Client: The target is Ferredoxin, from Pseudomonadota, and the binder is a nanobody. Both chains are numbered sequentially as shown.
Target: MAFIVGKECNGCKYTVCVDVCPVDAFHEAEKFLVINPDTCISCSVCAPECPVDAIYDEFDLPIKQISYLEINRNFSSLYPVISASKATMVFRK
Starting nanobody: DVQLVESGGGLVQPGGSLRLSCAASGDTSGINDMGWYRQAPGKQRELVATIYNSGSTYYADSVKGRFTISRDNAKNTVYLQMNSLRPEDTAVYYCNALVLTRGGFLEDYWGQGTLVTVSS

Predicted structure:
């Protein structure tokens, strides 16, 4: 079981949740964050820290966001680990 | 942009089969996954099946064992083989793609839909 970053993070990098992850499971894409589900220990402490409520237990992930299971896994292999919070960035399309 | 065009819908008797196709065109390099949703009149749109770039698949419980999603990467086309069709499968079927755009956003793209009617 792992936590997953959903679509609500898309276009916003509120990185405060990164600081509370004990295993540095977060990875930083250009316009969003992902959690490496293979690194995640399911401690749940990151979810309440997300200001846009984008972090889900994988079993609570909305059905319309089921693709985000694979997105979090695949993009973790593509993008670097982020281990400390940064200034918040909000992007517009 | 990505454009999705569905085909293959129609009228079929219960127990019958149909194969839906969805061809993707445009800026397809960022496609992360493609799949099928359906919406019956008066109901919410529901996920039917998804195929990922890895080849992994997902199926809704209501279609497991009867529907098969597949992909032809050379044609940028996904297929939904629907067997043992039931009247409750009647719906408009929509192709969906989740795409990492050149701007770095994840975006959903949708086709116009193709009607499947399962009826005597």
């Amino acid at each position: 079981m792992a936590f997953i970053v959903g679509k609500e993070c898309n276009g916003c990098k509120y990185t405060v949740c990164v600081d509370v992850c004990p295993v540095d499971a977060f990875h930083e894409a250009e316009k969003f964050l992902v959690i490496n589900p293979d690194t995640c220990i399911s401690c749940s402490v990151c979810a309440p820290e997300c200001p846009v409520d984008a972090i889900y237990d994988e079993f609570d992930l909305p059905i319309k966001q089921i693709s985000y299971l694979e997105i979090n896994r695949n993009f973790s292999s593509l993008y670097p680990v982020i281990s400390a919070s940064k200034a918040t960035m909000v992007f517009r399309k | 942009d990505v454009q999705l065009v569905e085909s293959g819908g129609g009228l079929v008797q219960p127990g019958g089969s149909l194969r839906l196709s969805c061809a993707a065109s445009g800026d397809t390099s960022g496609i992360n996954d493609m799949g099928w949703y359906r919406q019956a009149p008066g109901k919410q749109r529901e996920l039917v099946a998804t195929i990922y770039n890895s080849g992994s698949t997902y199926y809704a419980d209501s279609v497991k064992g009867r529907f098969t999603i597949s992909r032809d990467n050379a044609k940028n086309t996904v297929y939904l083989q629907m067997n043992s069709l039931r009247p409750e499968d009647t719906a408009v079927y929509y192709c969906n793609a989740l795409v990492l755009t050149r701007g770095g956003f994840l975006e959903d793209y949708w086709g116009q839909g193709t009607l499947v009617t399962v009826s005597s």
Every structure and binding outcome here is computed from modelled complexes of the two chains, not measured.

Client: Round one puts p.Leu100Tyr into CDR3. If it were the only difference from the best design so far, would binding remain the same?

Consultant: Yes, it is predicted to stay about the same, so the starting design stands. Leu100 packs against the target's Phe32 and Phe75. Tyr100 keeps both contacts and adds a hydrogen bond to the target's Tyr79. Probably the leucine already fills this greasy spot well enough that the extra bond matters little.

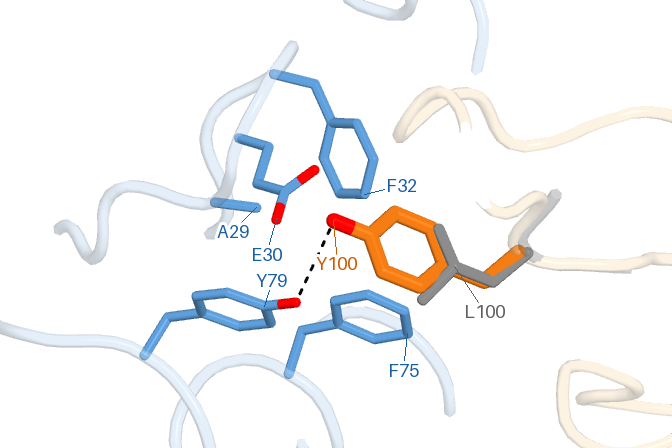
Close-up of p.Leu100Tyr, with the old side chain in gray, the new one in orange and the target's Ala29, Glu30, Phe32, Phe75 and Tyr79 in blue. Throughout, dashed lines are the polar contacts of just the one model drawn; the text follows the consensus of the predictions, so the two can differ.

Client: Round two tries p.Asp33Ala in CDR1. Would you expect it to loosen this binder's hold on the target?

Consultant: No, the predicted hold is about unchanged, and the best design so far stays as it was. Asp33 hydrogen-bonds to the target's Ser67, while Ala33 makes no steady contact with the target. Nearby, the binder's Asn32 picks up packing on the target's Phe75, which may offset the lost bond.

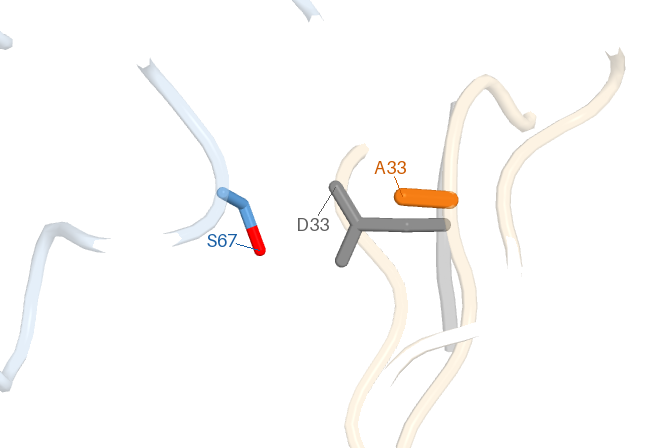
Close-up of p.Asp33Ala beside the target's Ser67.

Client: Round three pairs p.Asn32Tyr in CDR1 with p.Leu106Trp in CDR3. In terms of binding, is this variant an improvement or a regression over the best design so far?

Consultant: Neither; it is predicted to perform about on par, and it is not carried forward. Tyr32 still packs on the target's Ile71 and gains a hydrogen bond to Asn74 there. Trp106 keeps its backbone hydrogen bond to the target's Asn10 and its packing on Phe32 and Ile71. It trades Tyr68 for Asn10 and Phe75. Both new side chains are large and aromatic, so they can plausibly cover the same oily surface, but the pairing hides what each does alone.

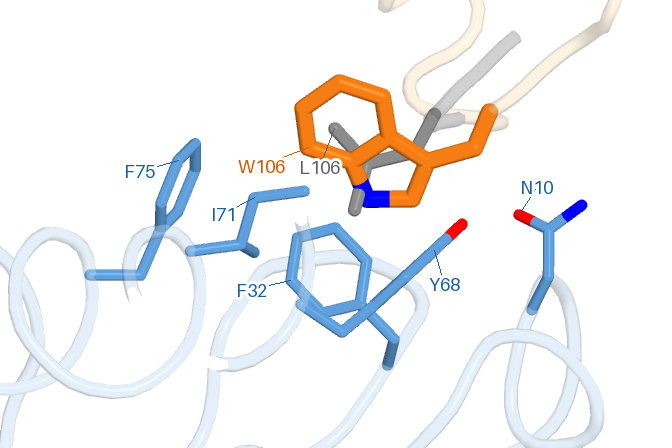
Close-up of p.Leu106Trp with the target's Asn10, Phe32, Tyr68, Ile71 and Phe75.

Client: Round four combines p.Asn32Asp in CDR1 with p.Ser54Asn in CDR2. Say we engineered both into the binder. Gain, loss, or no real change in binding?

Consultant: A predicted loss, so the best design so far is kept. Asn32 packs on the target's Ile71, and Ser54 only grazes the target's Glu70. The model places neither replacement with confidence. A negative charge beside oily Ile71 is a plausible cost, but the two mutations are not separated here.

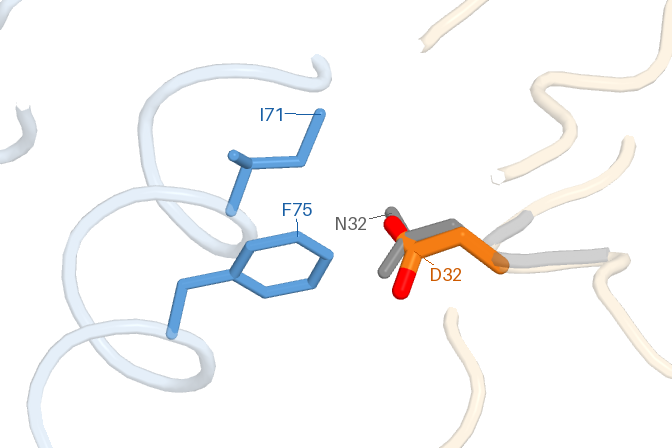
Close-up of p.Asn32Asp, laid onto the earlier design's pose, with the target's Ile71 and Phe75.

Client: Round five is p.Ser54Thr in CDR2. Is it true, as my colleague thinks, that this variant binds the target more poorly than the best design so far?

Consultant: No, predicted binding is comparable, and the best design so far does not change. Thr54 makes only glancing contact with the target's Glu70 and Asn74, much as Ser54 does with Glu70. The model also drops some contacts made by the binder's Asn32, Asp33 and Leu106, yet the ranking holds. The contacts don't explain why.

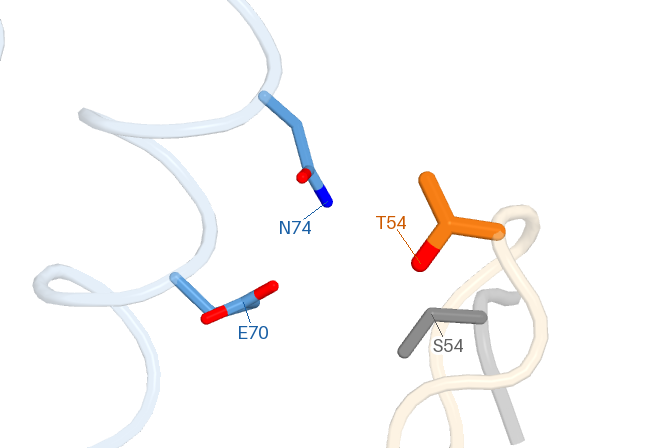
Close-up of p.Ser54Thr with the target's Glu70 and Asn74.

Client: Round six places p.Gly104Tyr in CDR3. If it were the only difference from the best design so far, would binding remain the same?

Consultant: No, it is predicted to decrease, and the mutation is dropped. Gly104 sits lightly against the target's Glu30, Lys31 and Phe32. The model cannot settle on a position for Tyr104. Probably a bulky ring is hard to fit where glycine has no side chain at all.

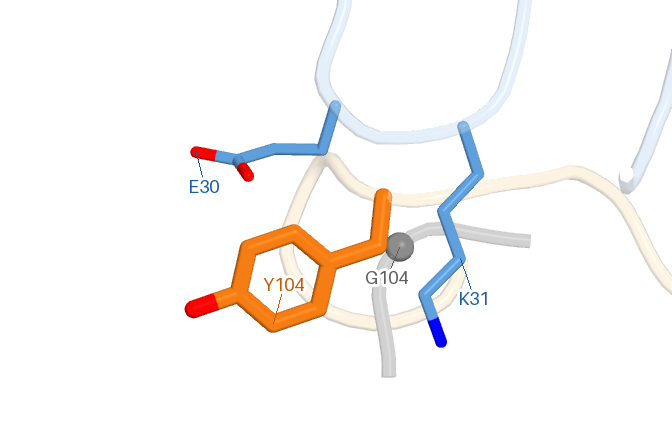
Close-up of p.Gly104Tyr with the target's Glu30 and Lys31.

Client: Round seven joins p.Tyr52Leu in CDR2 to p.Leu100Tyr in CDR3. Would you expect the pair to loosen this binder's hold on the target?

Consultant: No, it is predicted to tighten it, and this becomes the best design so far. Leu52 packs on the target's Ser67 and Glu70, just as Tyr52 does. Tyr100 again packs on the target's Phe32 and Phe75 and hydrogen-bonds to Tyr79. The binder's Ser54 also gains a hydrogen bond to the target's Glu70, perhaps because the smaller leucine leaves it room. Since p.Leu100Tyr alone makes no real difference in round one, the gain seems to need p.Tyr52Leu, either by itself or in combination.

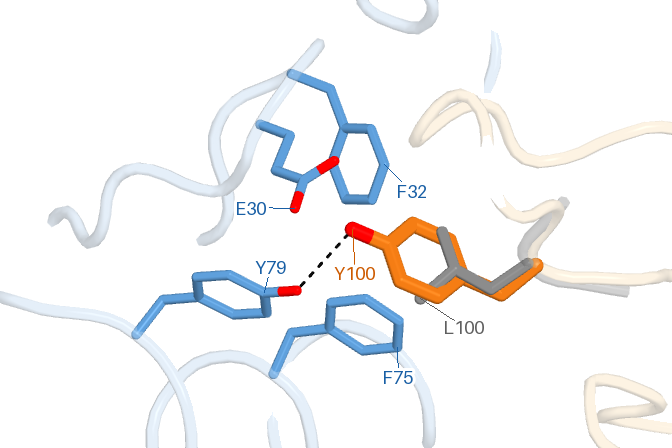
Close-up of p.Leu100Tyr with the target's Glu30, Phe32, Phe75 and Tyr79.

Client: Round eight is p.Glu107Asp in CDR3. In terms of binding, is this variant an improvement or a regression over the best design so far?

Consultant: A predicted improvement, and it is carried forward. In the round-seven design, Glu107 makes only slight contact with the target's Lys93. Asp107 forms a salt bridge with the target's Arg92 instead. The charge is the same and the side chain shorter, so the likely benefit is a better-matched charged partner.

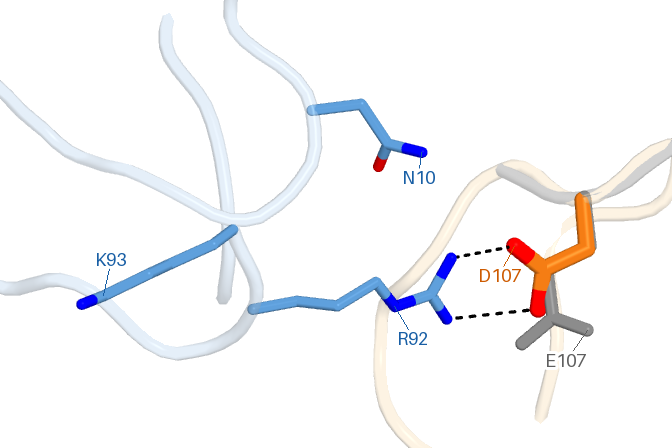
Close-up of p.Glu107Asp with the target's Asn10, Arg92 and Lys93.

Client: Round nine is p.Ser29Asp in CDR1. Say we engineered it into the binder. Gain, loss, or no real change in binding?

Consultant: No real change is predicted, and the best design so far stays. Neither Ser29 nor Asp29 makes a steady contact with the target, so the added charge probably has nothing close enough to act on.

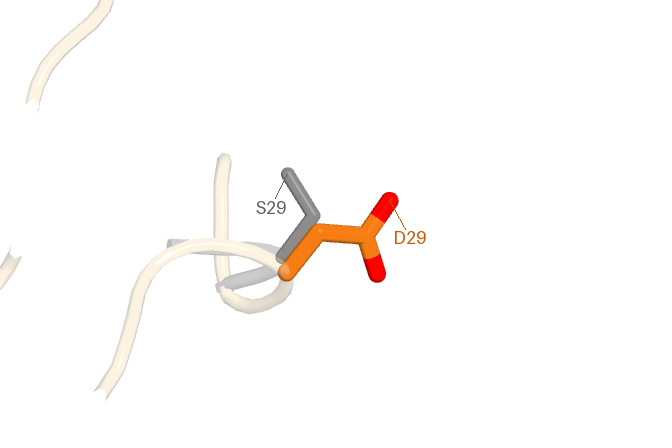
Close-up of p.Ser29Asp, where no target residue is close enough to be drawn.

Client: Round ten applies p.Leu52Tyr and p.Tyr100Leu together, restoring the starting residue at both positions. Is it true, as my colleague thinks, that this variant binds the target more poorly than the best design so far?

Consultant: Yes, your colleague is right, according to the predictions, so both reversals are rejected. Tyr52 and Leu100 keep the packing of the residues they replace, but the hydrogen bond to the target's Tyr79 goes, as do those from the binder's Ser54 to the target's Glu70. Losing these polar contacts may be the cost. The result agrees with round seven but still doesn't separate the two positions.

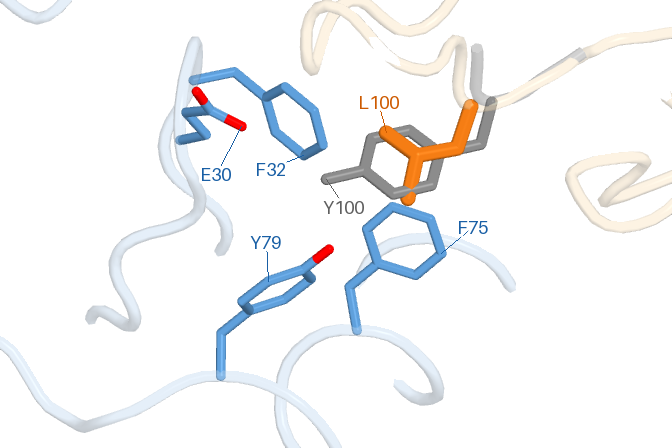
Close-up of p.Tyr100Leu with the target's Glu30, Phe32, Phe75 and Tyr79.

Client: Round eleven is p.Leu106Trp in CDR3, this time on its own. If it were the only difference from the best design so far, would binding remain the same?

Consultant: No, it is predicted to decrease by a wide margin, and Leu106 stays. Trp106 retains the backbone hydrogen bond to the target's Asn10 and the packing on Phe32 and Ile71, and swaps Tyr68 for Phe75. Much the same exchange occurs in round three without a penalty, there with Tyr32 and in an earlier design. The contacts don't explain the difference.

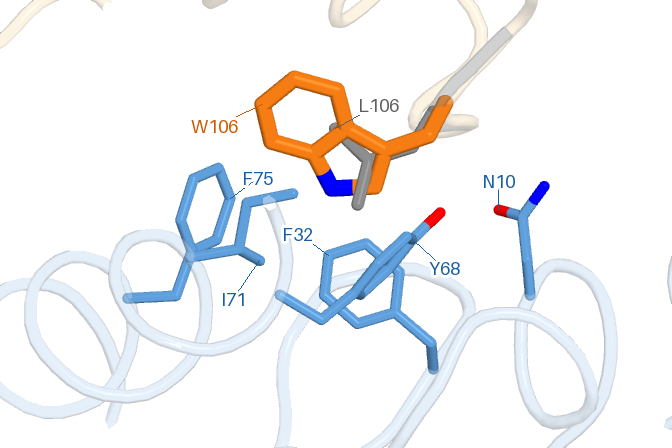
Close-up of p.Leu106Trp with the target's Asn10, Phe32, Tyr68, Ile71 and Phe75.

Client: Round twelve combines p.Asp33Gly in CDR1 with p.Leu106Lys in CDR3. Would you expect the pair to loosen this binder's hold on the target?

Consultant: Yes, it is predicted to loosen greatly, and neither mutation is kept. Gly33 loses the hydrogen bond to the target's Ser67. Lys106 makes no steady contact, giving up Asn10, Phe32, Tyr68 and Ile71 on the target. A charged lysine is probably a poor match for that oily patch, though the round doesn't isolate it.

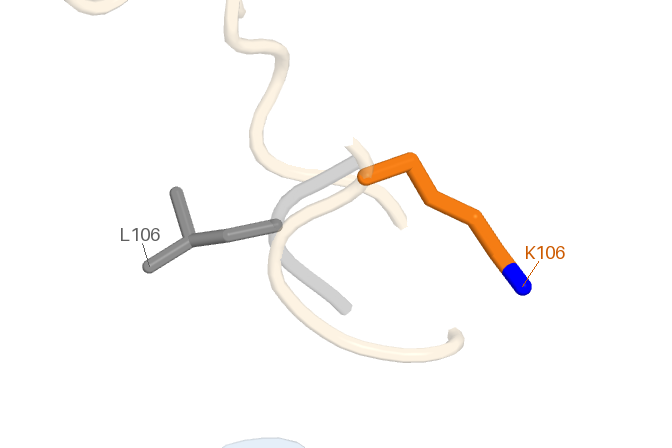
Close-up of p.Leu106Lys, with the old binder laid onto the new pose and no target residue close enough to be drawn.

Client: Round thirteen is p.Leu106Glu in CDR3. In terms of binding, is this variant an improvement or a regression over the best design so far?

Consultant: A large predicted regression, so Leu106 is retained. The model has no settled position for Glu106, whereas Leu106 is buried against the target's Phe32, Tyr68 and Ile71. Here the mutation stands alone, and a negative charge likely suits those oily neighbors badly.

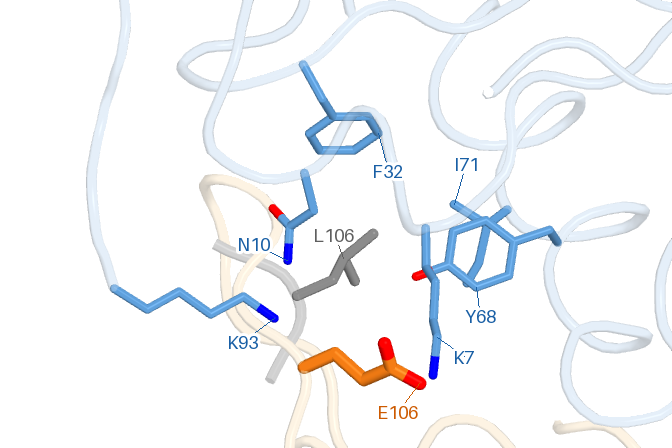
Close-up of p.Leu106Glu with the target's Lys7, Asn10, Phe32, Tyr68, Ile71 and Lys93.

Client: Round fourteen pairs p.Leu52Phe with p.Ser56Thr, both in CDR2. Say we engineered both into the binder. Gain, loss, or no real change in binding?

Consultant: A predicted loss, and the best design so far is unchanged. Phe52 packs on the target's Ser67 and Glu70 as Leu52 does, and Thr56 brushes Glu70 much as Ser56 does. What disappears is the backbone hydrogen bond from the binder's Ser54 to Glu70. The bulkier ring may disturb that neighbor, but the threonine could contribute too.

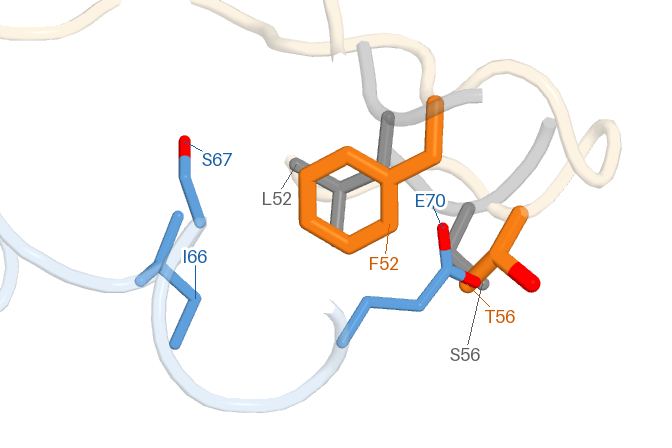
Close-up of p.Leu52Phe and p.Ser56Thr with the target's Ile66, Ser67 and Glu70.

Client: Round fifteen returns to p.Asp33Ala in CDR1, now in the round-eight design. Is it true, as my colleague thinks, that this variant binds the target more poorly than the best design so far?

Consultant: No, it is predicted to bind more strongly, and it becomes the best design so far. Ala33 gives up the hydrogen bond to the target's Ser67 and only skims that residue, while the binder's Asn32 regains packing on the target's Ile71. That packing may help, but the contacts don't settle why the same mutation is neutral in round two.

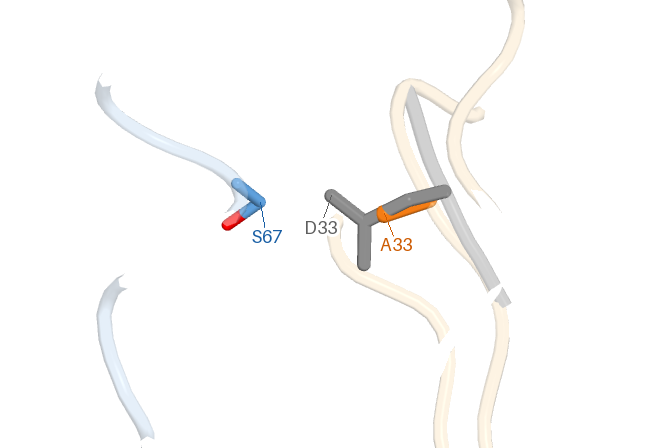
Close-up of p.Asp33Ala beside the target's Ser67.

Client: Round sixteen combines p.Tyr100Phe and p.Asp108Arg, both in CDR3. If they were the only differences from the best design so far, would binding remain the same?

Consultant: No, it is predicted to decrease, and neither is adopted. Phe100 keeps the packing on the target's Phe32 and Phe75 but loses the hydrogen bond to Tyr79. Asp108 forms a salt bridge with the target's Lys7; Arg108 instead hydrogen-bonds to the backbone of the target's Lys64. Reversing the charge near Lys7 is a likely cost, though the pair leaves the blame open.

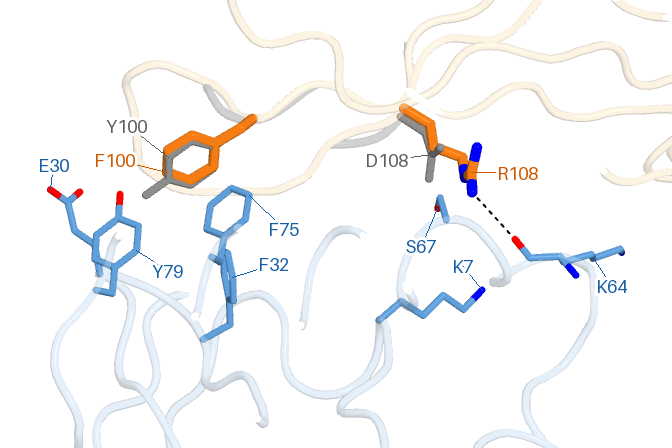
Close-up of p.Tyr100Phe and p.Asp108Arg with the target's Lys7, Glu30, Phe32, Lys64, Ser67, Phe75 and Tyr79.

Client: Round seventeen tries p.Gly30Ser in CDR1 with p.Tyr100Phe in CDR3. Would you expect the pair to loosen this binder's hold on the target?

Consultant: No, it is predicted to tighten it, and both mutations are carried forward. Neither Gly30 nor Ser30 steadily touches the target. Phe100 again packs on the target's Phe32 and Phe75 without the bond to Tyr79. An oily ring probably suits those neighbors without needing the hydroxyl, but the credit can't be divided between the two.

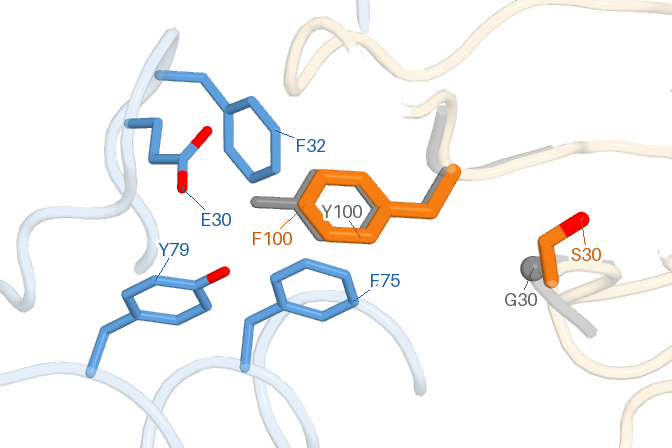
Close-up of p.Tyr100Phe and p.Gly30Ser with the target's Glu30, Phe32, Phe75 and Tyr79.

Client: Round eighteen is p.Phe105Leu in CDR3. In terms of binding, is this variant an improvement or a regression over the best design so far?

Consultant: A predicted regression, so Phe105 stays. It packs on the target's Gly11, Lys31, Phe91 and Arg92. Leu105 holds on to Lys31 and Arg92 and reaches Asn10, but loses Gly11 and Phe91. The smaller, non-aromatic side chain probably covers this surface less well.

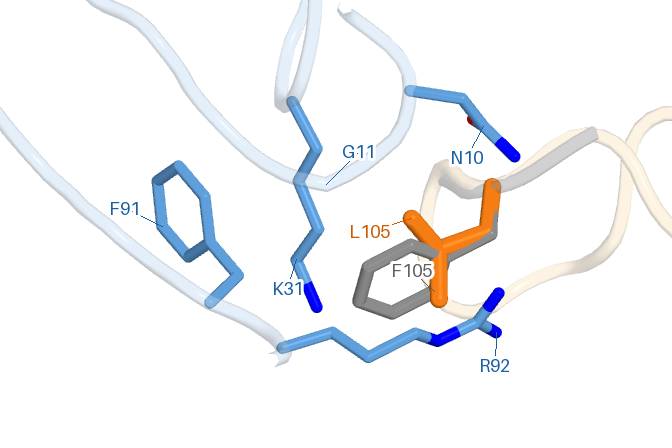
Close-up of p.Phe105Leu with the target's Asn10, Gly11, Lys31, Phe91 and Arg92.

Client: Round nineteen pairs p.Tyr58Leu in CDR2 with p.Phe105Ser in CDR3. Say we engineered both into the binder. Gain, loss, or no real change in binding?

Consultant: A large predicted loss, and the best design so far stands. Tyr58 packs on the target's Ile66, and Phe105 on the four residues just described. The model places neither Leu58 nor Ser105 confidently. Small, polar serine is a likely poor substitute for phenylalanine, but Tyr58 may matter as well.

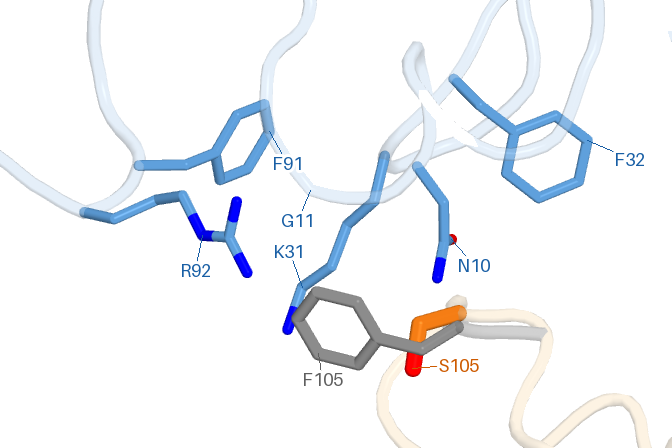
Close-up of p.Phe105Ser with the target's Asn10, Gly11, Lys31, Phe32, Phe91 and Arg92.

Client: Which design is best overall?

Consultant: The one from round seventeen. Relative to the start it carries p.Gly30Ser, p.Asp33Ala, p.Tyr52Leu, p.Leu100Phe and p.Glu107Asp. It is predicted to bind far better than the start, with moderate confidence in the modelled interface.
Best design: DVQLVESGGGLVQPGGSLRLSCAASGDTSSINAMGWYRQAPGKQRELVATILNSGSTYYADSVKGRFTISRDNAKNTVYLQMNSLRPEDTAVYYCNALVFTRGGFLDDYWGQGTLVTVSS

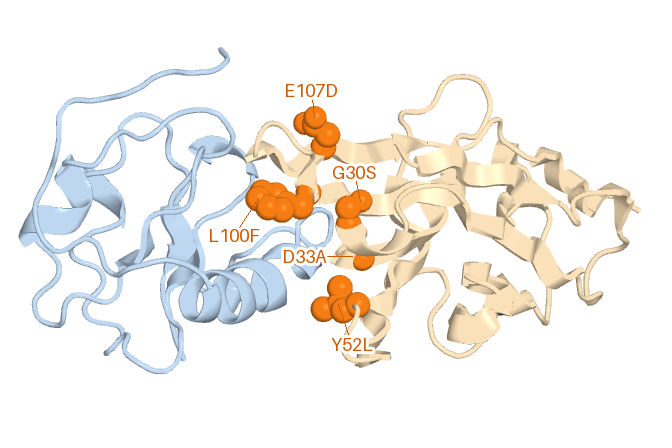
The whole complex, with the target in pale blue, the binder in pale orange and the side chains that differ from the start as orange spheres.

Client: What does this target want from a binder?

Consultant: The predictions favor an oily CDR3 flanked by acids. Position 106 wants leucine against the target's Phe32, Tyr68 and Ile71: glutamate is strongly disfavored, lysine looks bad in a pair, and tryptophan is tolerated only in an early pairing. Position 105 favors phenylalanine over leucine, and serine fares badly alongside p.Tyr58Leu. Position 100 needs an oily side chain on Phe32 and Phe75; phenylalanine is in the best design, though its own share is unproven.

At 107, aspartate facing the target's Arg92 is favored over glutamate. Aspartate at 108, facing Lys7, looks worth keeping, since arginine appears only in a losing pair. In CDR2, leucine at 52 is the safest choice; tyrosine and phenylalanine both lose there, each with a companion mutation. In CDR1, alanine at 33 is neutral or better, depending on the rest of the design.

Avoid charge in the oily patch and bulk at Gly104. Spend little effort on position 29, where aspartate changes nothing, or on threonine at 54.